Interviewer: The target is a DNA-binding protein from Bacillales, possibly just one domain of it.

Target sequence: MEYEVVYMKADYEPWWMFEDWEKMVQVRKHFETAEEAKGYLGELKNEFSAKYNYAEERNDCFFAYWSDCERMFCEGCDEDLQIFHGIISLVNGKPASITLINNSNI

Starting nanobody, numbered sequentially rather than by an antibody scheme: QVKLEESGGGLVQAGGSLRLSCAASGRTFSLDIMGWFRQTPGKERELVAAIDLSDGDTHYADSVKGRFTISRDNAKSTVYLQMNSLKPEDTAVYYCAAKEGYDTFTYWGPGTQVTVSS

Predicted starting complex, target first:
Amino acid sequence: MEYEVVYMKADYEPWWMFEDWEKMVQVRKHFETAEEAKGYLGELKNEFSAKYNYAEERNDCFFAYWSDCERMFCEGCDEDLQIFHGIISLVNGKPASITLINNSNI
Amino acid sequence: QVKLEESGGGLVQAGGSLRLSCAASGRTFSLDIMGWFRQTPGKERELVAAIDLSDGDTHYADSVKGRFTISRDNAKSTVYLQMNSLKPEDTAVYYCAAKEGYDTFTYWGPGTQVTVSS
């Protein structure tokens, strides 16, 4: 089993999973065990919850954090774009919950 | 399984408008996001617009903001792309695509050609 936790920074929440999402990745960490991955995910969520005003999550594997004042300028559309700090947890390269993995069966 | 079928493509003069439709059939209840992508020969496929089917939230590529509008009709399992102020650089094959919550975009239509002449 391969466990990953990804931090991405984009003008969209991580659950959109647009084809370019990997280009938005800032940090990608690999773990051998779910316990290690869960620990790192928890640390990131704690840090981002303290740093950003808003949060939303989906499917227990996509986490978005943002503040209204953090935006990037879009020259082509003459608007400021909302910046999202996104976290994705992955199992074998696919988005999946790592907090629901139960080790009691082995 | 989900099947996607596009319609509404064609030839239009620069400055004109077209409206694309994408009808979804099959197990459409599982879809959470639908969108439009486009590709010109020799280039990577790029996002045009996407809509969240649950709350209607939208996202647009920078190049089409203010000119294109994505909308949905959940009762018909259909999304639309209204394309206004068309430019020759909008010429491409337009693909409808859809995804389920955990996945990337895995369902794709066959594509419809849009050609914008000067």

Where is the site?

Designer: It centers on target W15, W16, M17 and F18, where helix meets loop. Around them lie D11, Y12, E19, K23, R58, N59, C61, F62 and P95. Every structure and binding verdict here comes from computation, not measurement.

Interviewer: What do the binder changes I33M, A50K and T104Y do together?

Designer: I33 in CDR1 rests against target W16, A50 in CDR2 against W16 and F18, and T104 in CDR3 against M17. The variant badly underperforms the start in silico, with no reliable binding pose. Crowding is plausible, since all three side chains lengthen, but none can be singled out.

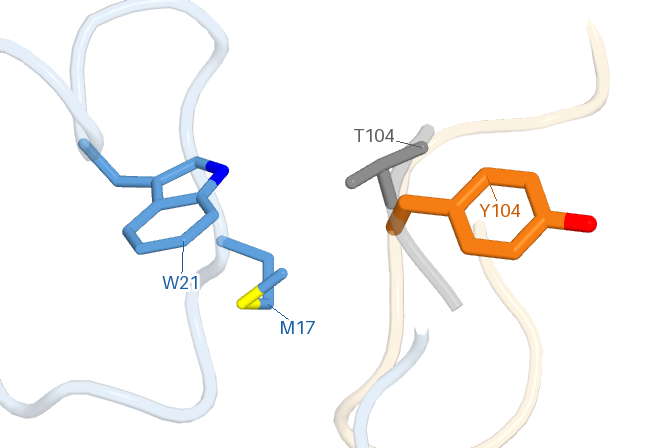
T104Y near target M17 and W21, overlaid on the earlier pose, with the old side chain gray, the new orange and target residues blue. In every panel, a dashed line is a polar contact in that particular model; the discussion ignores those that don't recur across predictions.

Interviewer: And D57S alone?

Designer: D57 in CDR2 lies against target W16, near the similarly charged E13. By the model, binding is about as likely as before. Serine removes the charge but only grazes W16, so the effects may cancel. The start remains the working design.

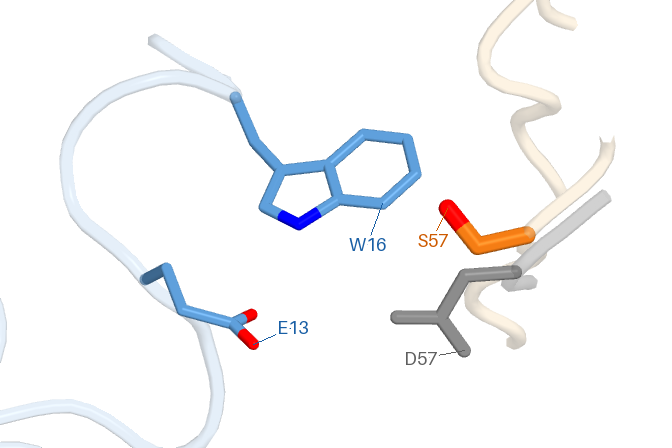
D57S beside target E13 and W16.

Interviewer: What about K99R, G101T and Y102K, all in CDR3?

Designer: K99 hydrogen-bonds to the target's W15 backbone and lies along W16 and M17. G101 brushes N59 and F62, while Y102 meets N59 and C61. This variant underperforms in silico. R99 bonds to the W15 and W16 backbones, T101 makes no lasting contact, and K102 keeps the tyrosine's partners. Lost packing at 99 may contribute.

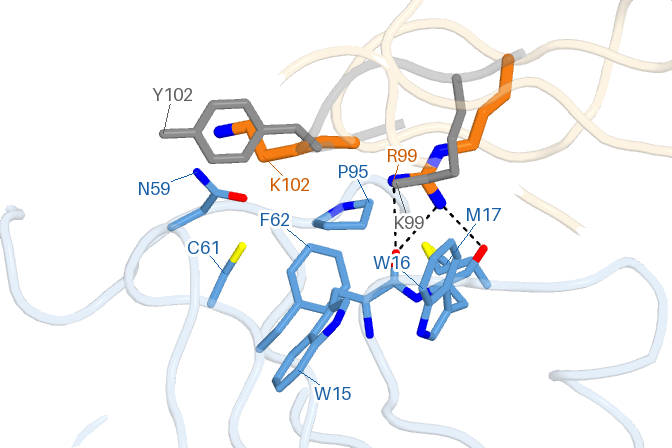
Y102K and K99R with target W15, W16, M17, N59 and C61.

Interviewer: How does T104I fare?

Designer: T104 sits against target M17, and the model makes binding less likely with isoleucine. I104 only skims M17 and W21. Binder K99 gains a backbone bond to W16 and Y102 reaches F62, but D52 and K99 lose their packing against W16, and D62 leaves C74. The change seems to shift the wider fit.

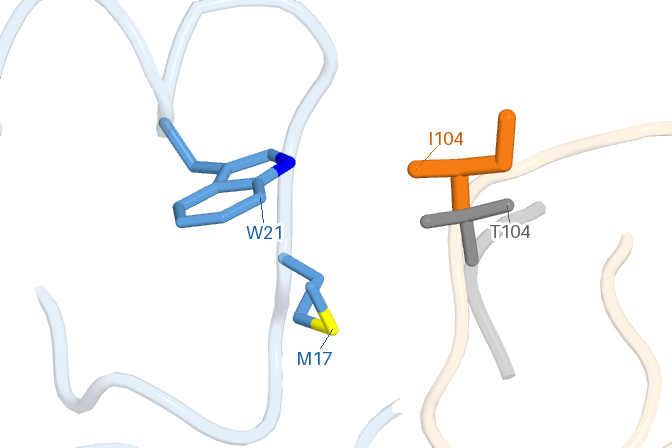
T104I next to target M17 and W21.

Interviewer: Suppose we combine I33D, I51R and Y102E.

Designer: I33 contacts target W16, I51 in CDR2 hardly reaches it, and Y102 meets N59 and C61. The combination is far less likely to bind, by the model, and has no dependable placement. Charging two nonpolar positions could disturb both the W16 contact and the nanobody's own packing.

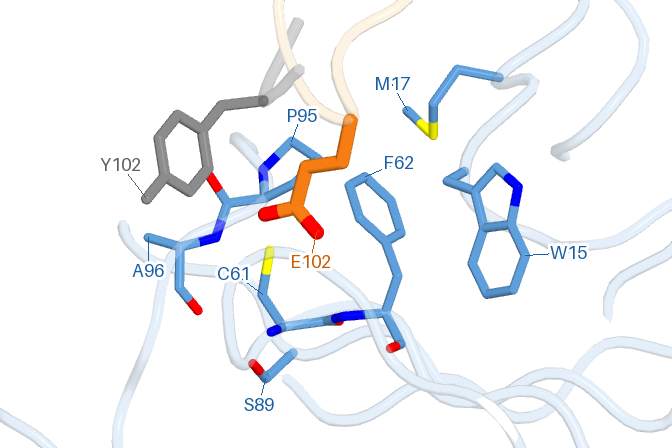
Y102E overlaid on the earlier pose, near target C61, F62 and P95.

Interviewer: What happens with D57N, D103Y and F105L?

Designer: D57 leans on target W16. In CDR3, D103 grazes M17, while F105 presses against M17 and F18. In silico the variant underperforms by a wide margin, and its position is uncertain. Leucine may cover that hydrophobic pair less well than a ring, though the other changes could matter too.

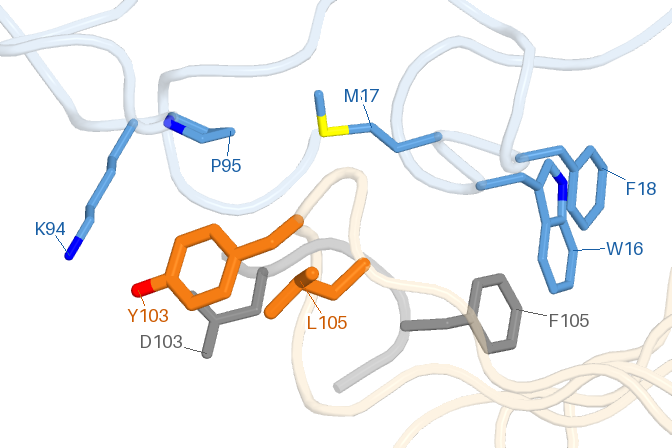
D103Y and F105L with target M17, F18 and P95.

Interviewer: And I51S, D103N and F105I?

Designer: I51 and D103 are marginal to target W16 and M17 respectively, and F105 covers M17 and F18. Binding is much less likely, by the model, with no trustworthy arrangement. Losing the ring is again a suspect, but it is not isolated.

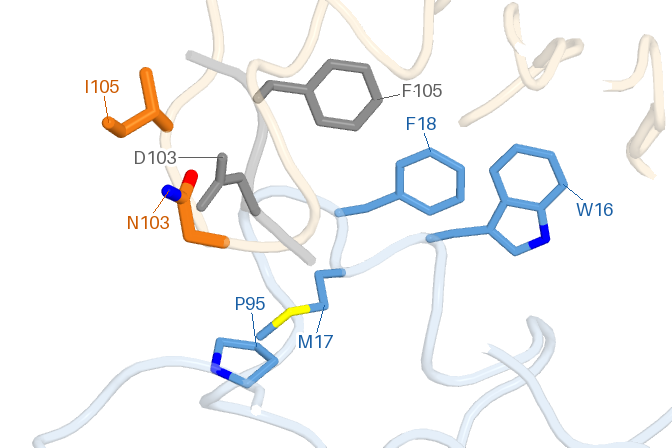
F105I and D103N near target W16, M17 and F18.

Interviewer: What does H59M do by itself?

Designer: Binder H59 in CDR2 nestles among target D11, Y12 and F18. Replacing it makes the design underperform severely in silico, without a credible pose. A flat, polar ring probably suits this mix of acidic and aromatic neighbors better than flexible methionine.

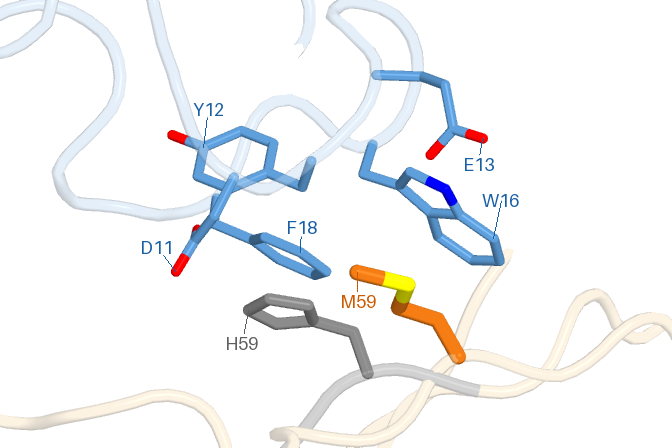
H59M among target D11, Y12 and F18.

Interviewer: How about T58N, Y102K and T104L?

Designer: T58 in CDR2 skims target W16, Y102 meets N59 and C61, and T104 touches M17. The variant performs on a par with the working design in silico and is not kept. N58 stays peripheral, L104 holds M17, and K102 adds F62 and P95. Position 102 apparently need not be aromatic.

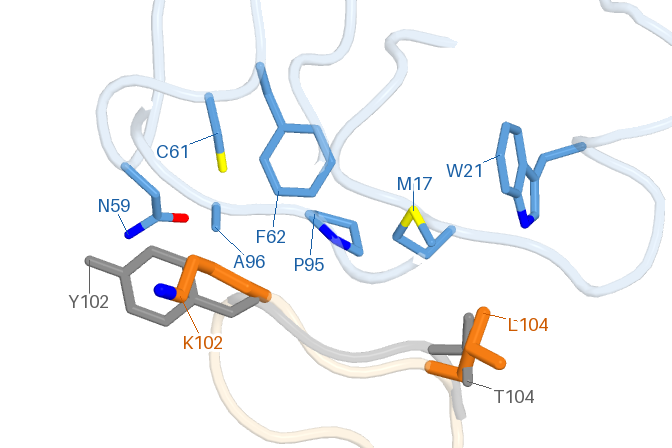
Y102K and T104L with target M17, N59, C61, F62 and P95.

Interviewer: And D103I alone?

Designer: D103 has only slight contact with target M17. By the model, the variant is far less likely to bind, and no convincing complex emerges. That contact doesn't explain the loss. Perhaps a branched, hydrophobic residue here distorts CDR3.

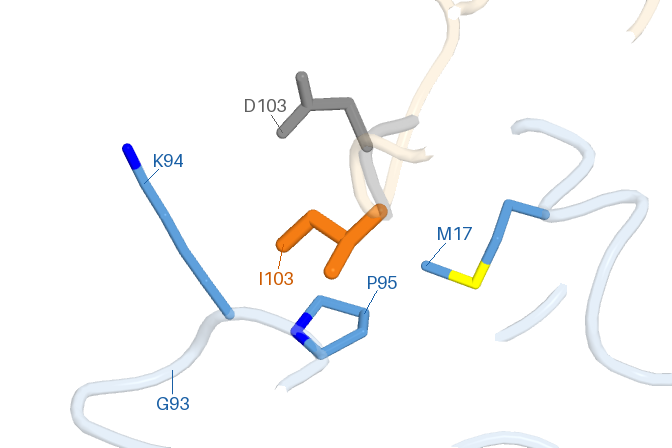
D103I overlaid on the earlier pose, near target M17, K94 and P95.

Interviewer: What comes of I33A, G101E and F105L?

Designer: I33 supports target W16, G101 brushes N59 and F62, and F105 covers M17 and F18. Together the changes underperform heavily in silico, leaving the pose unresolved. Trimming two side chains on the hydrophobic patch may cost too much packing, and the added acid could also play a part.

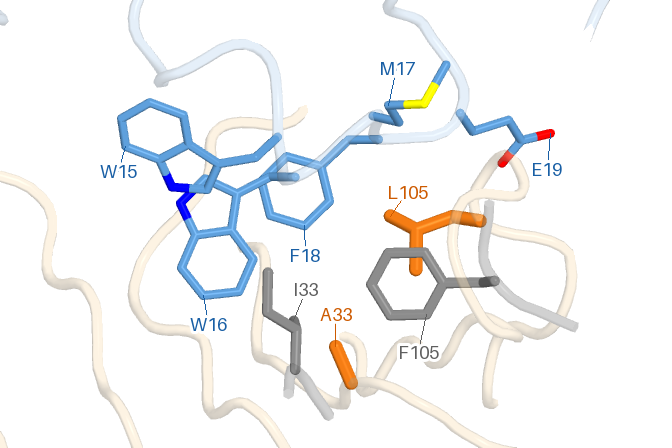
F105L and I33A with target W16, M17 and F18.

Interviewer: Take A50I, D52Y and G101N.

Designer: A50 fits against target W16 and F18. D52 in CDR2 touches W16 and forms a salt bridge with R58, and G101 lightly meets N59 and F62. The model finds binding much less likely and cannot place the nanobody reliably. Tyrosine cannot make that salt bridge, and isoleucine may crowd the target's rings.

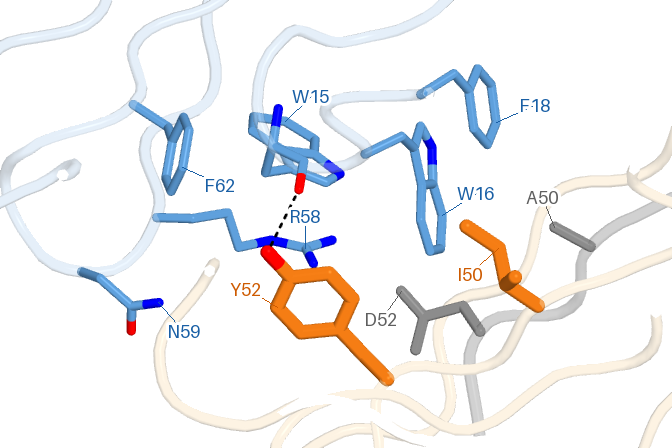
D52Y and A50I near target W16, F18 and R58.

Interviewer: What about D57S with G101K and D103S?

Designer: D57 lies against target W16 near E13, G101 grazes N59 and F62, and D103 grazes M17. This variant outperforms the start in silico and becomes the working design. The new residues make only light contacts, S57 with W16 and R58, the others with the same partners as before. Binder F37 and D62 even lose contact with target E19 and C74. Shedding two acids and adding a lysine may suit this acidic target, though D57S alone makes little difference.

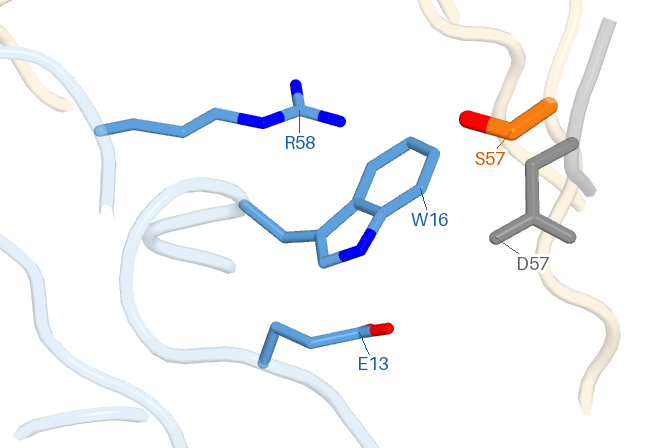
D57S with target E13, W16 and R58.

Interviewer: From there, what do I51L, H59N and K99I do?

Designer: I51 skims target W16, H59 contacts D11, Y12, W16 and F18, and K99 bonds to the W15 backbone while lying along W16 and M17. Binding becomes far less likely, by the model, with no firm pose. Isoleucine's side chain cannot make that bond, and losing the histidine is already costly in H59M, so either may be responsible.

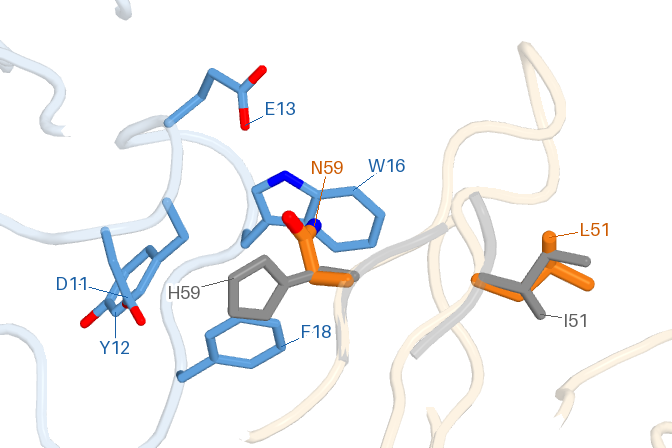
H59N and I51L overlaid on the earlier pose, near target D11, Y12, W16 and F18.

Interviewer: And I33L, S57T and F105S?

Designer: I33 rests on target W16, S57 brushes W16 and R58, and F105 covers M17 and F18. The result greatly underperforms the working design in silico, and its docking is unclear. Swapping the ring for a small polar group is the most drastic change, so it is my main suspect.

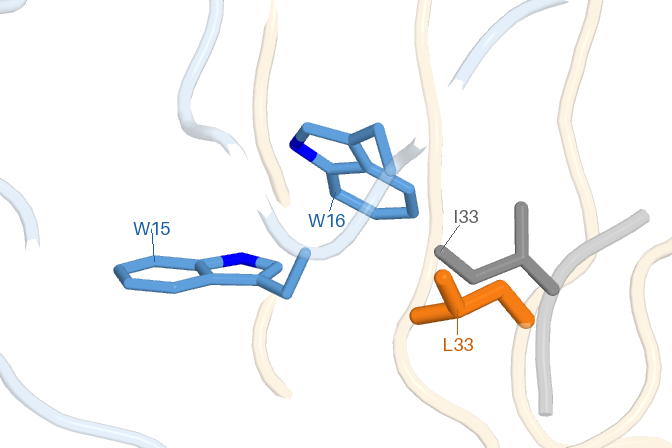
I33L beside target W15 and W16.

Interviewer: What does Y102R do alone?

Designer: Y102 now lies against target N59, C61 and P95. With arginine the design is more likely to bind, by the model, and we carry it forward. R102 keeps those partners and adds a hydrogen bond to the N59 backbone, which may explain the gain. Binder F37 regains target E19, while T104 loses M17.

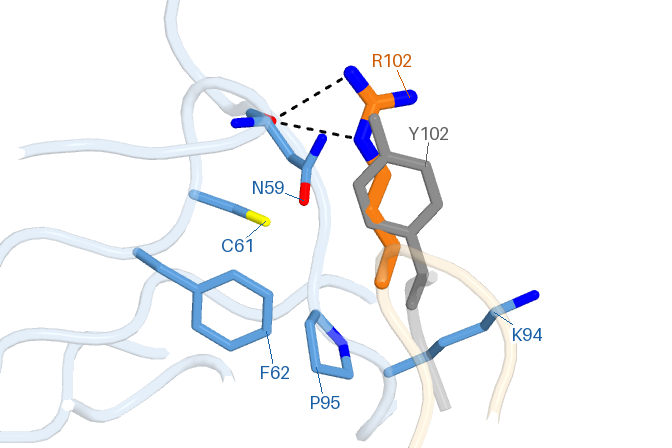
Y102R with target N59, C61 and P95.

Interviewer: How do A50W, D52M and K101T fare?

Designer: A50 sits against target W16 and F18, D52 touches W16 and pairs with R58, and K101 now leans on N59. The variant underperforms sharply in silico, with no well-defined complex. As with A50I and D52Y, position 50 grows while the acid at 52 disappears, so crowding and a lost salt bridge are both possible causes.

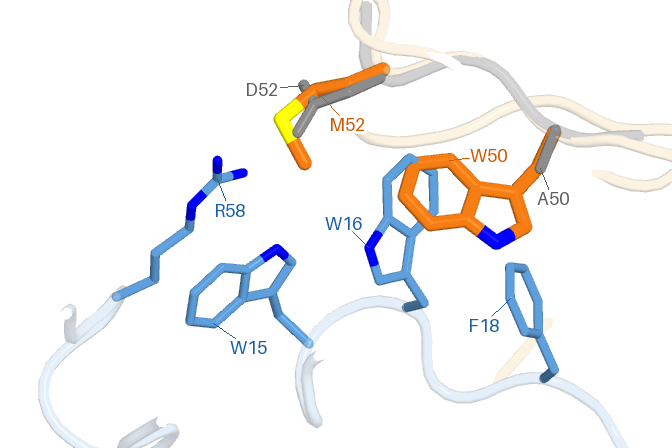
A50W and D52M overlaid on the earlier pose, near target W16, F18 and R58.

Interviewer: And T58M, K101P and R102T?

Designer: T58 grazes target W16, K101 leans on N59, and R102 bonds to the N59 backbone while touching C61 and P95. This combination outperforms the working design in silico and replaces it. M58 and P101 only brush W16 and N59 respectively. T102 gives up the hydrogen bond but fits against N59, C61, F62 and P95. Proline may stiffen CDR3 in a suitable shape, though no variant separates these changes.

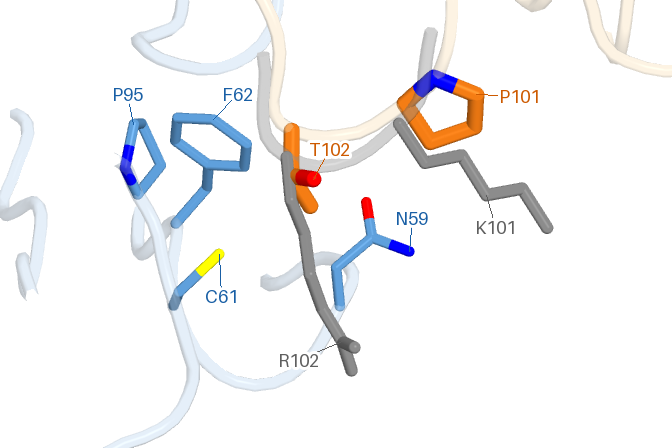
R102T and K101P with target N59, C61, F62 and P95.

Interviewer: Which design comes out best overall?

Designer: That one, carrying D57S, T58M, G101P, Y102T and D103S relative to the start. By the model it is far more likely to bind than the start, and its predicted interface is confident.

Final sequence: QVKLEESGGGLVQAGGSLRLSCAASGRTFSLDIMGWFRQTPGKERELVAAIDLSDGSMHYADSVKGRFTISRDNAKSTVYLQMNSLKPEDTAVYYCAAKEPTSTFTYWGPGTQVTVSS

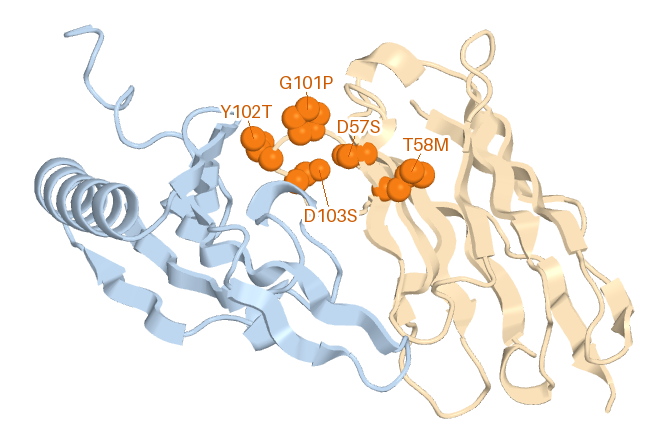
The final complex, with the target pale blue, the binder pale orange and side chains that differ from the start as orange spheres.

Interviewer: So what does this target want from a binder?

Designer: The predictions favor close hydrophobic packing around target W16, M17 and F18, supplied by binder I33, a small A50, L47 and an aromatic F105. They favor histidine at 59 against target D11, Y12 and F18, and lysine at 99 reaching the W15 backbone. Salt bridges ring this core: binder D52 and D55 with target R58, E44 with K23, R45 with E19, and K65 with E79. Evidence for 33, 50, 52, 99 and 105 comes only from combined changes, and L47 and the salt bridges other than D52's go untested.

The room for predicted gains lies mainly in CDR3 positions 101 to 103. Position 102 does well with arginine, or with threonine beside P101, against target N59, C61 and P95, and a small polar serine is accepted at 103. The predictions argue against methionine at 59 and isoleucine at 103 or 104 and, more tentatively, against enlarging 50, removing the acid at 52 or giving up the ring at 105.